Interviewer: The target is endoribonuclease YbeY from Bordetella parapertussis, with this sequence: MATELSLSVQYGVADARLPRWRLRRWVQYALAGAAGDGHAGLAGAELGLRLVGLAEGRRLNREFRGRDYATNVLTFEYGTGPDGVARGDIVVCVPVLAREAREQRKTLLDHAAHLTVHGTLHALGYDHIKAGEARRMEALETVVLARMGIADPYLAA

The starting design is a 65-residue minibinder: MNFSKIVKSPSLEEFKELFLKAYEEVKKRVESDDEFLKVEFVELKKDENGTEYYEARLVKARIWV

This is the structural model for those sequences.
């Protein structure tokens, strides 16, 4: 069953490679994967996705995590309300994403898809701190990406 | 599960009292550096009969990378 999605995309920086329809597709694939993994029963998801540059990315990471550098993705999980709707915000730093894609020899789109799926799963409450939970989350990310024809991001070269 | 409180009242004075109580209850549940209290909304709404009431949702939010 498809989870109802309300996605607000905010462009703190513009990038023609990352139009709203593409970002929405990646989020929808992540929601479908989560539903099949045991998040069945969500009535919906209300998510914000903001694309930022280095300055805003650094500022947000400093403010919320005490780390004075821009990170690739920053996710705020607000939980699932009594209406059955999960809520969260995902912040993707485009310059960091682009640099990492080059360093890892991935296309920008493949790496952006991974970070978007990763952030979406966190917004739904997936945890990657304990090893068992991390394996479950990474396995789901891999399955979701494979459905889009994207290689397993966790395999070493 | 996440922790949240919803408060509702047609009375502003009662709403303020309920809001402060809910705020303290959520604040007590913020236990680590990756959590924070978020007031998701504070709104004046109408029920199906047109009666106005105040509603707020307060949550313990969590941060991920």
């Amino acid at each position: 069953m498809a989870t109802e999605l309300s996605l607000s995309v905010q462009y703190g920086v513009a990038d023609a490679r990352l139009p709203r329809w593409r970002l929405r597709r990646w989020v929808q694939y992540a929601l479908a994967g989560a539903a099949g993994d045991g998040h069945a029963g969500l009535a919906g998801a209300e998510l914000g996705l903001r694309l930022v540059g280095l300055a805003e990315g650094r500022r947000l990471n400093r403010e919320f995590r005490g780390r004075d550098y821009a990170t690739n993705v920053l996710t705020f999980e607000y939980g699932t309300g009594p209406d059955g709707v999960a809520r969260g915000d995902i912040v993707v730093c485009v310059p960091v994403l682009a640099r990492e894609a080059r360093e890892q020899r991935k296309t920008l789109l493949d790496h952006a898809a991974h970070l978007t799926v990763h952030g979406t799963l966190h917004a739904l409450g997936y945890d990657h701190i304990k090893a068992g939970e991390a394996r479950r989350m990474e396995a789901l990310e891999t399955v979701v990406l494979a459905r889009m024809g994207i290689a397993d991001p966790y395999l070493a070269a | 599960m996440n922790f949240s409180k919803i408060v509702k009242s047609p009375s502003l004075e009662e709403f303020k009292e309920l809001f402060l109580k809910a705020y303290e209850e959520v604040k007590k549940r913020v236990e680590s550096d990756d959590e924070f209290l978020k007031v998701e909304f504070v709104e004046l709404k109408k029920d199906e009969n047109g009666t106005e009431y105040y509603e707020a949702r307060l949550v313990k939010a969590r941060i991920w990378v």

Designer: All structures and outcomes here are computed predictions, and none comes from a measurement.

Interviewer: What's the binding verdict on the binder replacement E40->V?

Designer: Favorable: stronger predicted binding, so it enters the working design. On strand 2, both glutamate and valine only graze target Y78 and R87, which explains little. The gain may be indirect, since binder N2 and R57 acquire hydrogen bonds to the backbone of target E77 and Y78, respectively.

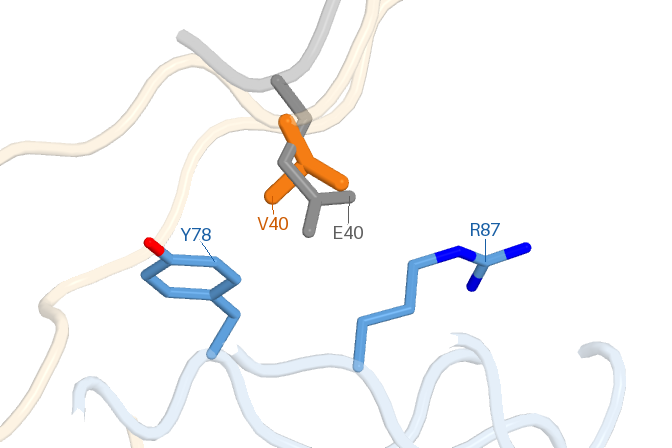
E40->V is shown near target Y78 and R87, with the old side chain gray, the new one orange and target residues blue. Throughout, dashed lines are the polar contacts of just the one model drawn; a bond that most other predictions lack is treated as absent in the text.

Interviewer: Does D33->K with K38->F strengthen, weaken or preserve binding?

Designer: Weakens it, by this estimate, so neither stays. Binder loop position 33 loses its faint touch on target F64, and position 38 on strand 2 leaves target Y78. Binder N2 also loses its hydrogen bond, and F36 separates from target F76. Either replacement could be responsible.

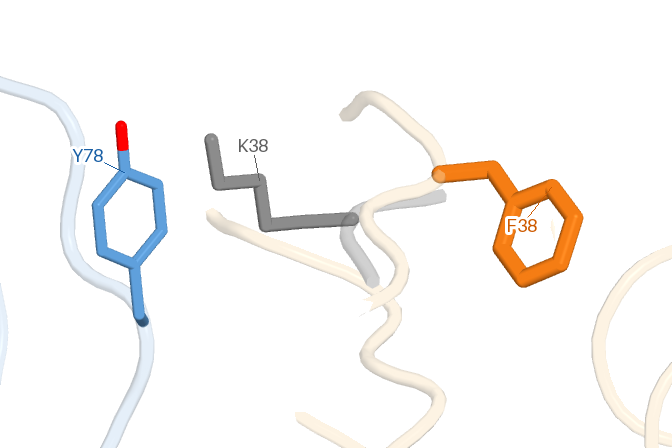
K38->F is shown with target Y78.

Interviewer: Is R57->F with V59->W an upgrade over the working design?

Designer: No, it's a predicted downgrade, and the pair is dropped. On strand 3, binder R57 hydrogen-bonds to the backbone of target Y78, while V59 rests against that residue. With both replaced, the binder cannot be placed reliably, so there are no new contacts to interpret.

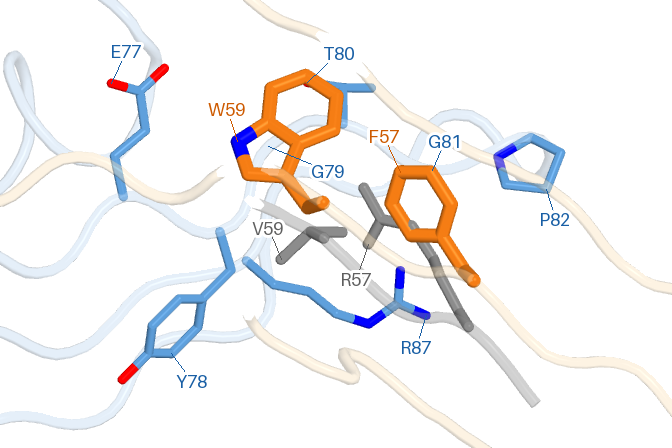
R57->F and V59->W are shown with target E77 through P82 and R87.

Interviewer: How does E43->R change affinity for the target?

Designer: It's expected to leave it about unchanged, so E43 stays. This strand 2 glutamate has no lasting target contact. Arginine puts a positive charge near target R87, also positive, at no evident cost.

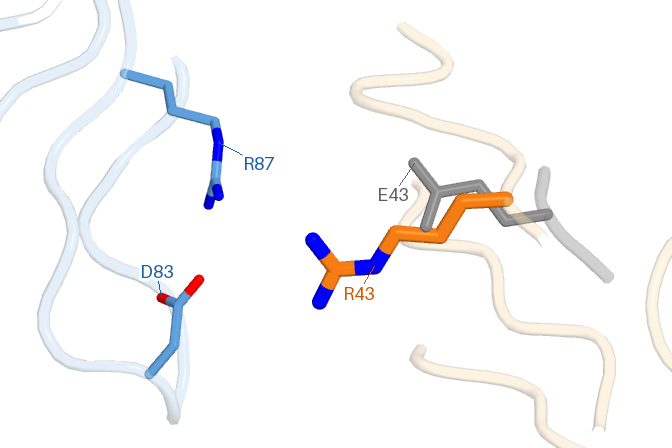
E43->R is shown with target D83 and R87.

Interviewer: What's the verdict on K38->I with W64->S?

Designer: Unfavorable: weaker predicted binding, and both are discarded. On strand 3, serine keeps the backbone pairing with target T75 and contact with H122, but loses tryptophan's hydrogen bond to target E77 and its packing against D127, H128 and I129. Binder I38 leaves target Y78, and binder F36 leaves target F64 and F76.

Binder E35 gains a salt bridge to target R67, and binder L37 and V39 meet target F76 and Y78, apparently without compensating. Losing the broad tryptophan ring plausibly hurts, though this trial doesn't isolate it.

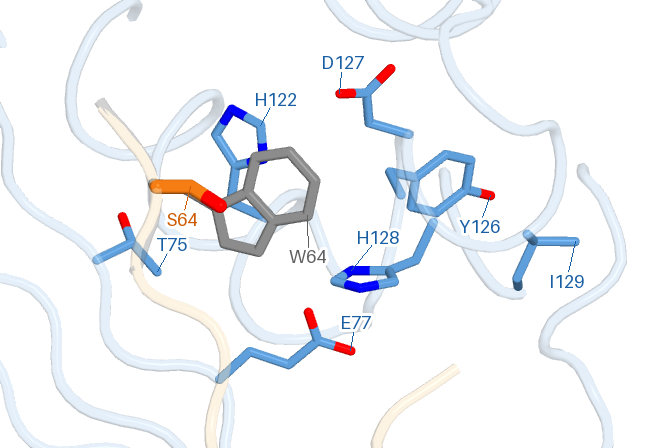
W64->S is shown with target T75, E77, H122 and Y126 through I129.

Interviewer: What's your best estimate of how F36->H affects binding?

Designer: It weakens it, as modelled, so F36 stays. Both rings reach from strand 2 to target F64 and F76, so the contacts alone don't explain the difference. Histidine is more polar, and probably suits this oily, aromatic patch less well.

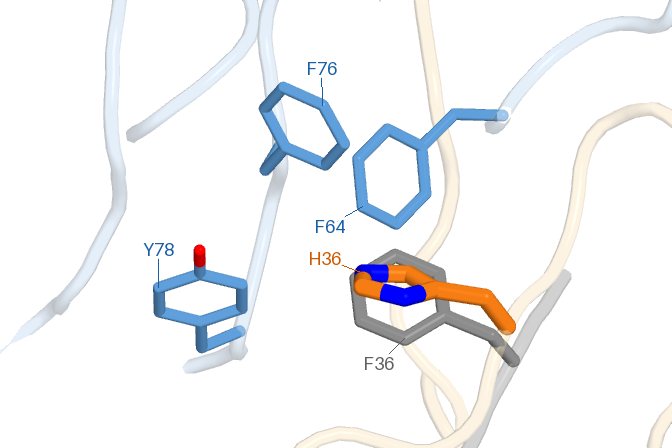
F36->H is shown with target F64, F76 and Y78.

Interviewer: Is A61->P an upgrade for binding?

Designer: No, it's a large predicted downgrade, and isn't kept. Binder A61, on strand 3, sits against target Y78, whereas the proline version has no dependable placement. Proline restricts the backbone and lacks an amide hydrogen, so it may distort the strand just where binder R62 pairs with target E77.

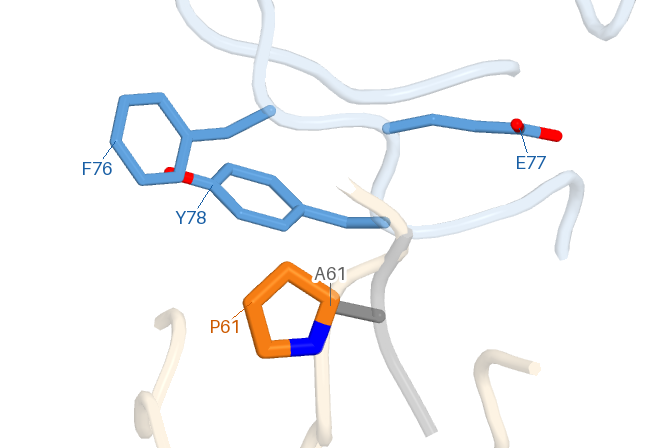
A61->P is shown with target F76, E77 and Y78.

Interviewer: How does A61->L change affinity?

Designer: It probably lowers it sharply, according to the prediction, so alanine remains. Its contact with target Y78 again gives way to an uncertain binding arrangement. Leucine is normally comfortable in a strand, which suggests that this position has room for only a small side chain.

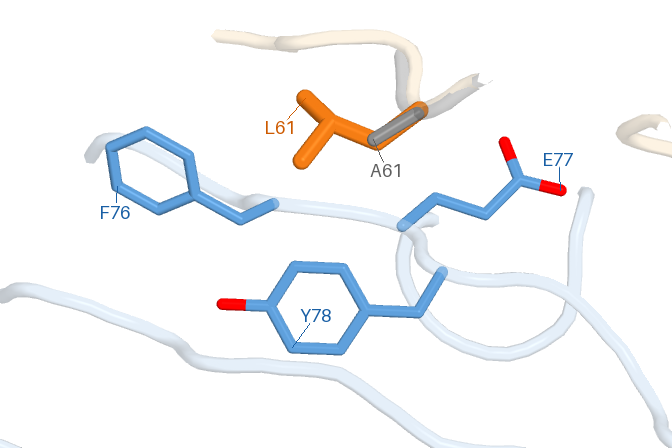
A61->L is shown with target F76, E77 and Y78.

Interviewer: What's the binding verdict on F41->Y with R57->F?

Designer: Favorable: stronger computed binding, and both join the working design. Binder position 41, on strand 2, goes from no persistent contact to lying against target R87. At binder position 57, phenylalanine gives up the hydrogen bond to target Y78, but covers target T80, G81 and P82 and removes a positive charge near R87.

Either replacement may contribute. The result also casts suspicion on V59->W in the earlier pairing with R57->F, without proving it responsible.

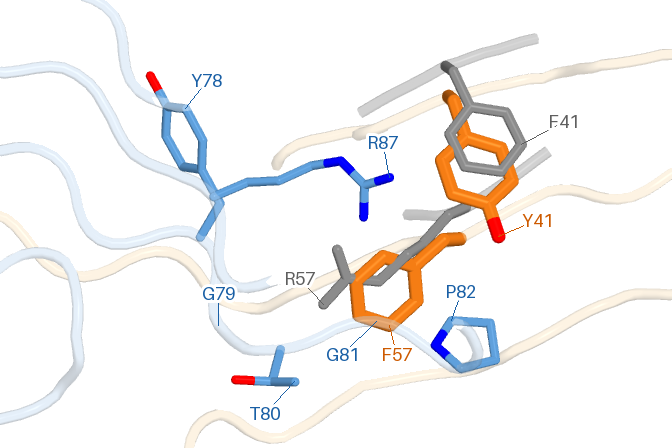
R57->F and F41->Y are shown with target Y78 through P82 and R87.

Interviewer: Would you estimate that I6->Y with I63->V strengthens, weakens or preserves binding?

Designer: Strengthens, by this prediction, and both carry forward. Binder position 6, on strand 1, still meets target P82, and position 63, on strand 3, still meets target F64, R65 and F76. What's new is that binder F36 reaches target Y78. Tyrosine may stack well on proline, or the smaller valine may let the surfaces settle together, but their effects can't be separated.

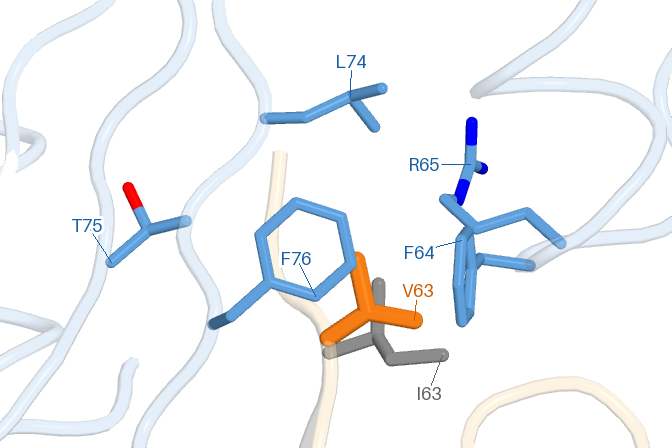
I63->V is shown with target F64, R65 and L74 through F76.

Interviewer: Is D33->W with F36->V an upgrade over the working design?

Designer: No, it's a steep downgrade in modelled binding, so neither is adopted. At binder position 33, tryptophan lies against target R65, which aspartate only brushes. At position 36, valine retains target F64 but loses F76 and Y78. Valine may be too short to span that patch, although the tryptophan could share the blame.

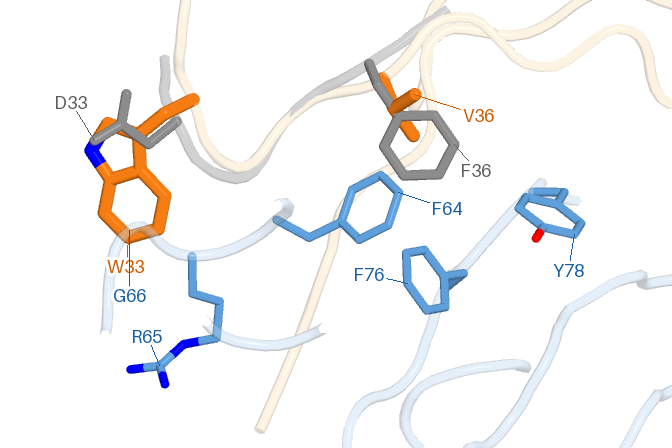
F36->V and D33->W are shown with target F64, R65, F76 and Y78.

Interviewer: How does N2->L change affinity?

Designer: It's predicted to raise it, so L2 joins the working design. This binder loop residue trades a hydrogen bond to the backbone of target E77 for packing along E77, Y78 and G79. Burying a nonpolar side chain may be worth more here than a hydrogen bond that water could also supply.

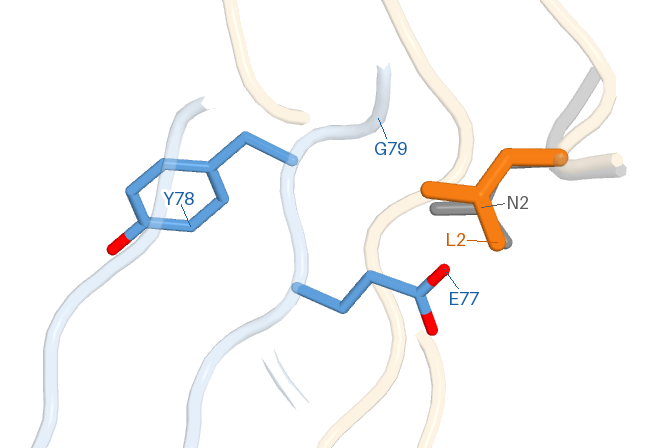
N2->L is shown with target E77, Y78 and G79.

Interviewer: What's the verdict on L2->Y with Y41->F?

Designer: Unfavorable: much weaker predicted binding, so the working design stands. Binder Y2 keeps target G79 but loses E77 and Y78. Binder position 41 still meets target R87 without its hydroxyl, and binder V63 gains target L74. The rigid ring at position 2 may fit less well than leucine, but the missing hydroxyl could matter too.

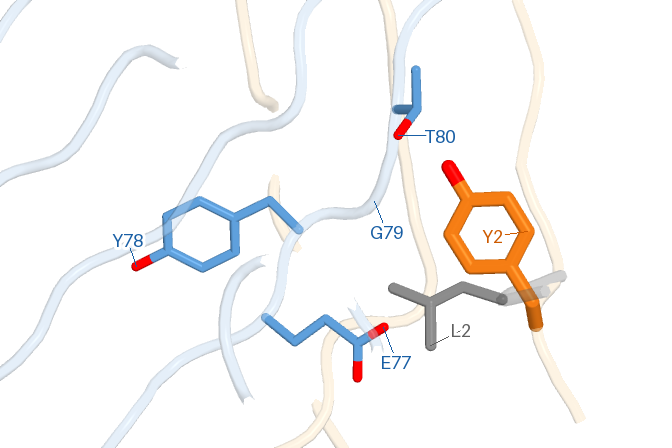
L2->Y is shown with target E77 through T80.

Interviewer: Does F57->H strengthen, weaken or preserve binding?

Designer: Weakens it greatly, by this estimate, so F57 stays. Phenylalanine covers target T80, G81 and P82, while histidine only skims Y78, T80 and G81. This stretch of the target seems to prefer the larger, less polar ring.

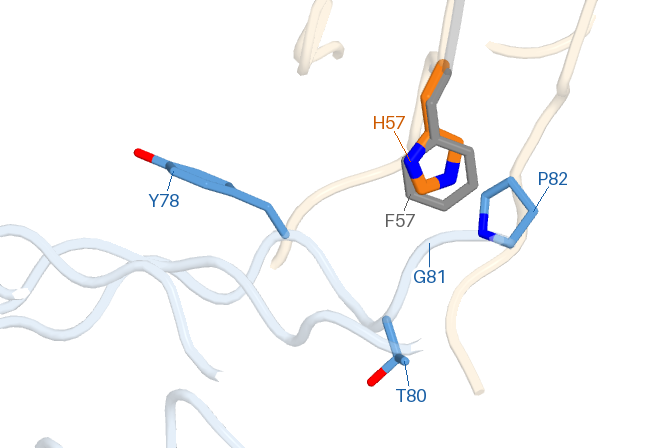
F57->H is shown with target Y78, T80, G81 and P82.

Interviewer: Is M1->Q with E43->R an upgrade?

Designer: No, it's predicted to be a sideways move, and neither is retained. The binder's first residue makes no stable target contact in either form. Binder position 43, previously unengaged, gains a salt bridge with target D83 but also approaches target R87, so attraction and repulsion may cancel.

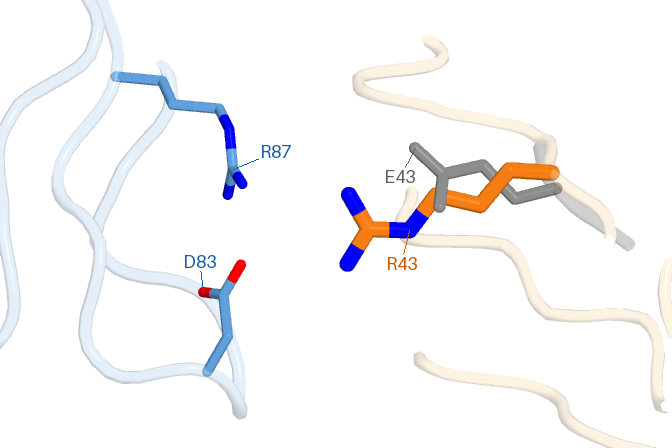
E43->R is shown with target D83 and R87.

Interviewer: How does F57->N with V59->T change affinity?

Designer: It's expected to lower it substantially, so both are set aside. Binder N57 loses phenylalanine's hold on target T80 through P82. Binder T59 keeps valine's contact with target Y78 and adds a hydrogen bond to its backbone, while binder V40 also settles against Y78. The lost ring is a plausible cause, given the histidine result, but threonine's share is unknown.

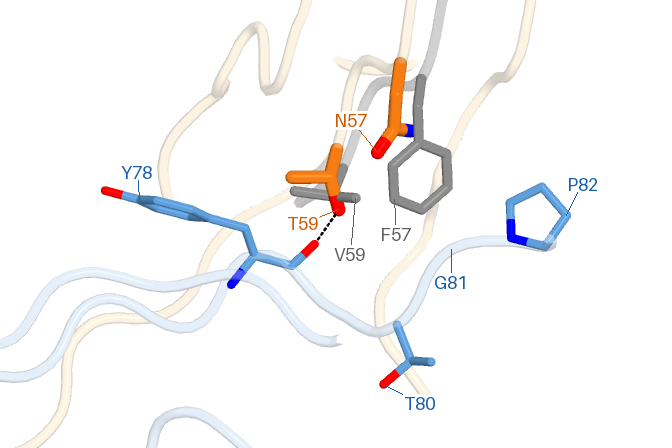
F57->N and V59->T are shown with target Y78, T80, G81 and P82.

Interviewer: Which design comes out best overall?

Designer: The one carrying N2->L, I6->Y, E40->V, F41->Y, R57->F and I63->V. It is predicted to bind far better than the start, with a confidently modelled interface.

Its sequence is: MLFSKYVKSPSLEEFKELFLKAYEEVKKRVESDDEFLKVVYVELKKDENGTEYYEAFLVKARVWV

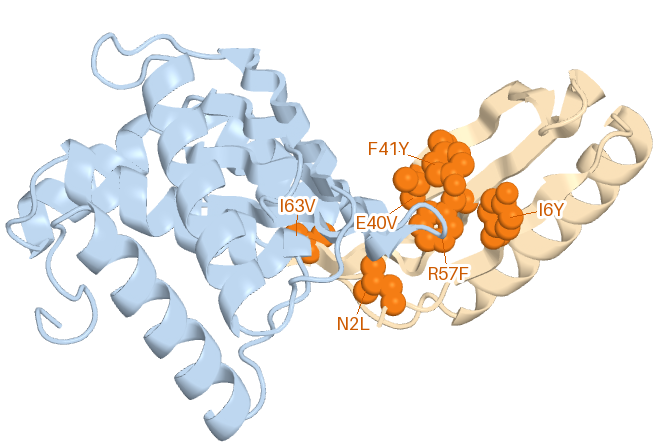
The final complex is shown with the target pale blue, the binder pale orange and side chains that differ from the start as orange spheres.

Interviewer: What does this target want from a binder?

Designer: The predictions favor a strand paired with the target's own, surrounded by well-fitted, mostly nonpolar side chains. Binder R62 and W64 pair backbones with target E77 and T75, the tryptophan reaches target H122 and D127 through I129, and binder V65 hydrogen-bonds through its backbone to target H118.

Single replacements give the clearest preferences on the binder: phenylalanine at 36 for target F64, F76 and Y78, phenylalanine at 57 for target T80 through P82, small alanine at 61 against target Y78, leucine at 2 along target E77 through G79, and valine over glutamate at 40. Binder Y6, K38, Y41, V59, V63 and W64 also line the interface, but their support comes from paired replacements.

The predictions argue against proline or bulk at 61 and smaller or more polar residues at 36 and 57. Arginine at 43 brings no evident benefit, and designs that add a hydrogen bond or salt bridge while surrendering aromatic packing fare worse.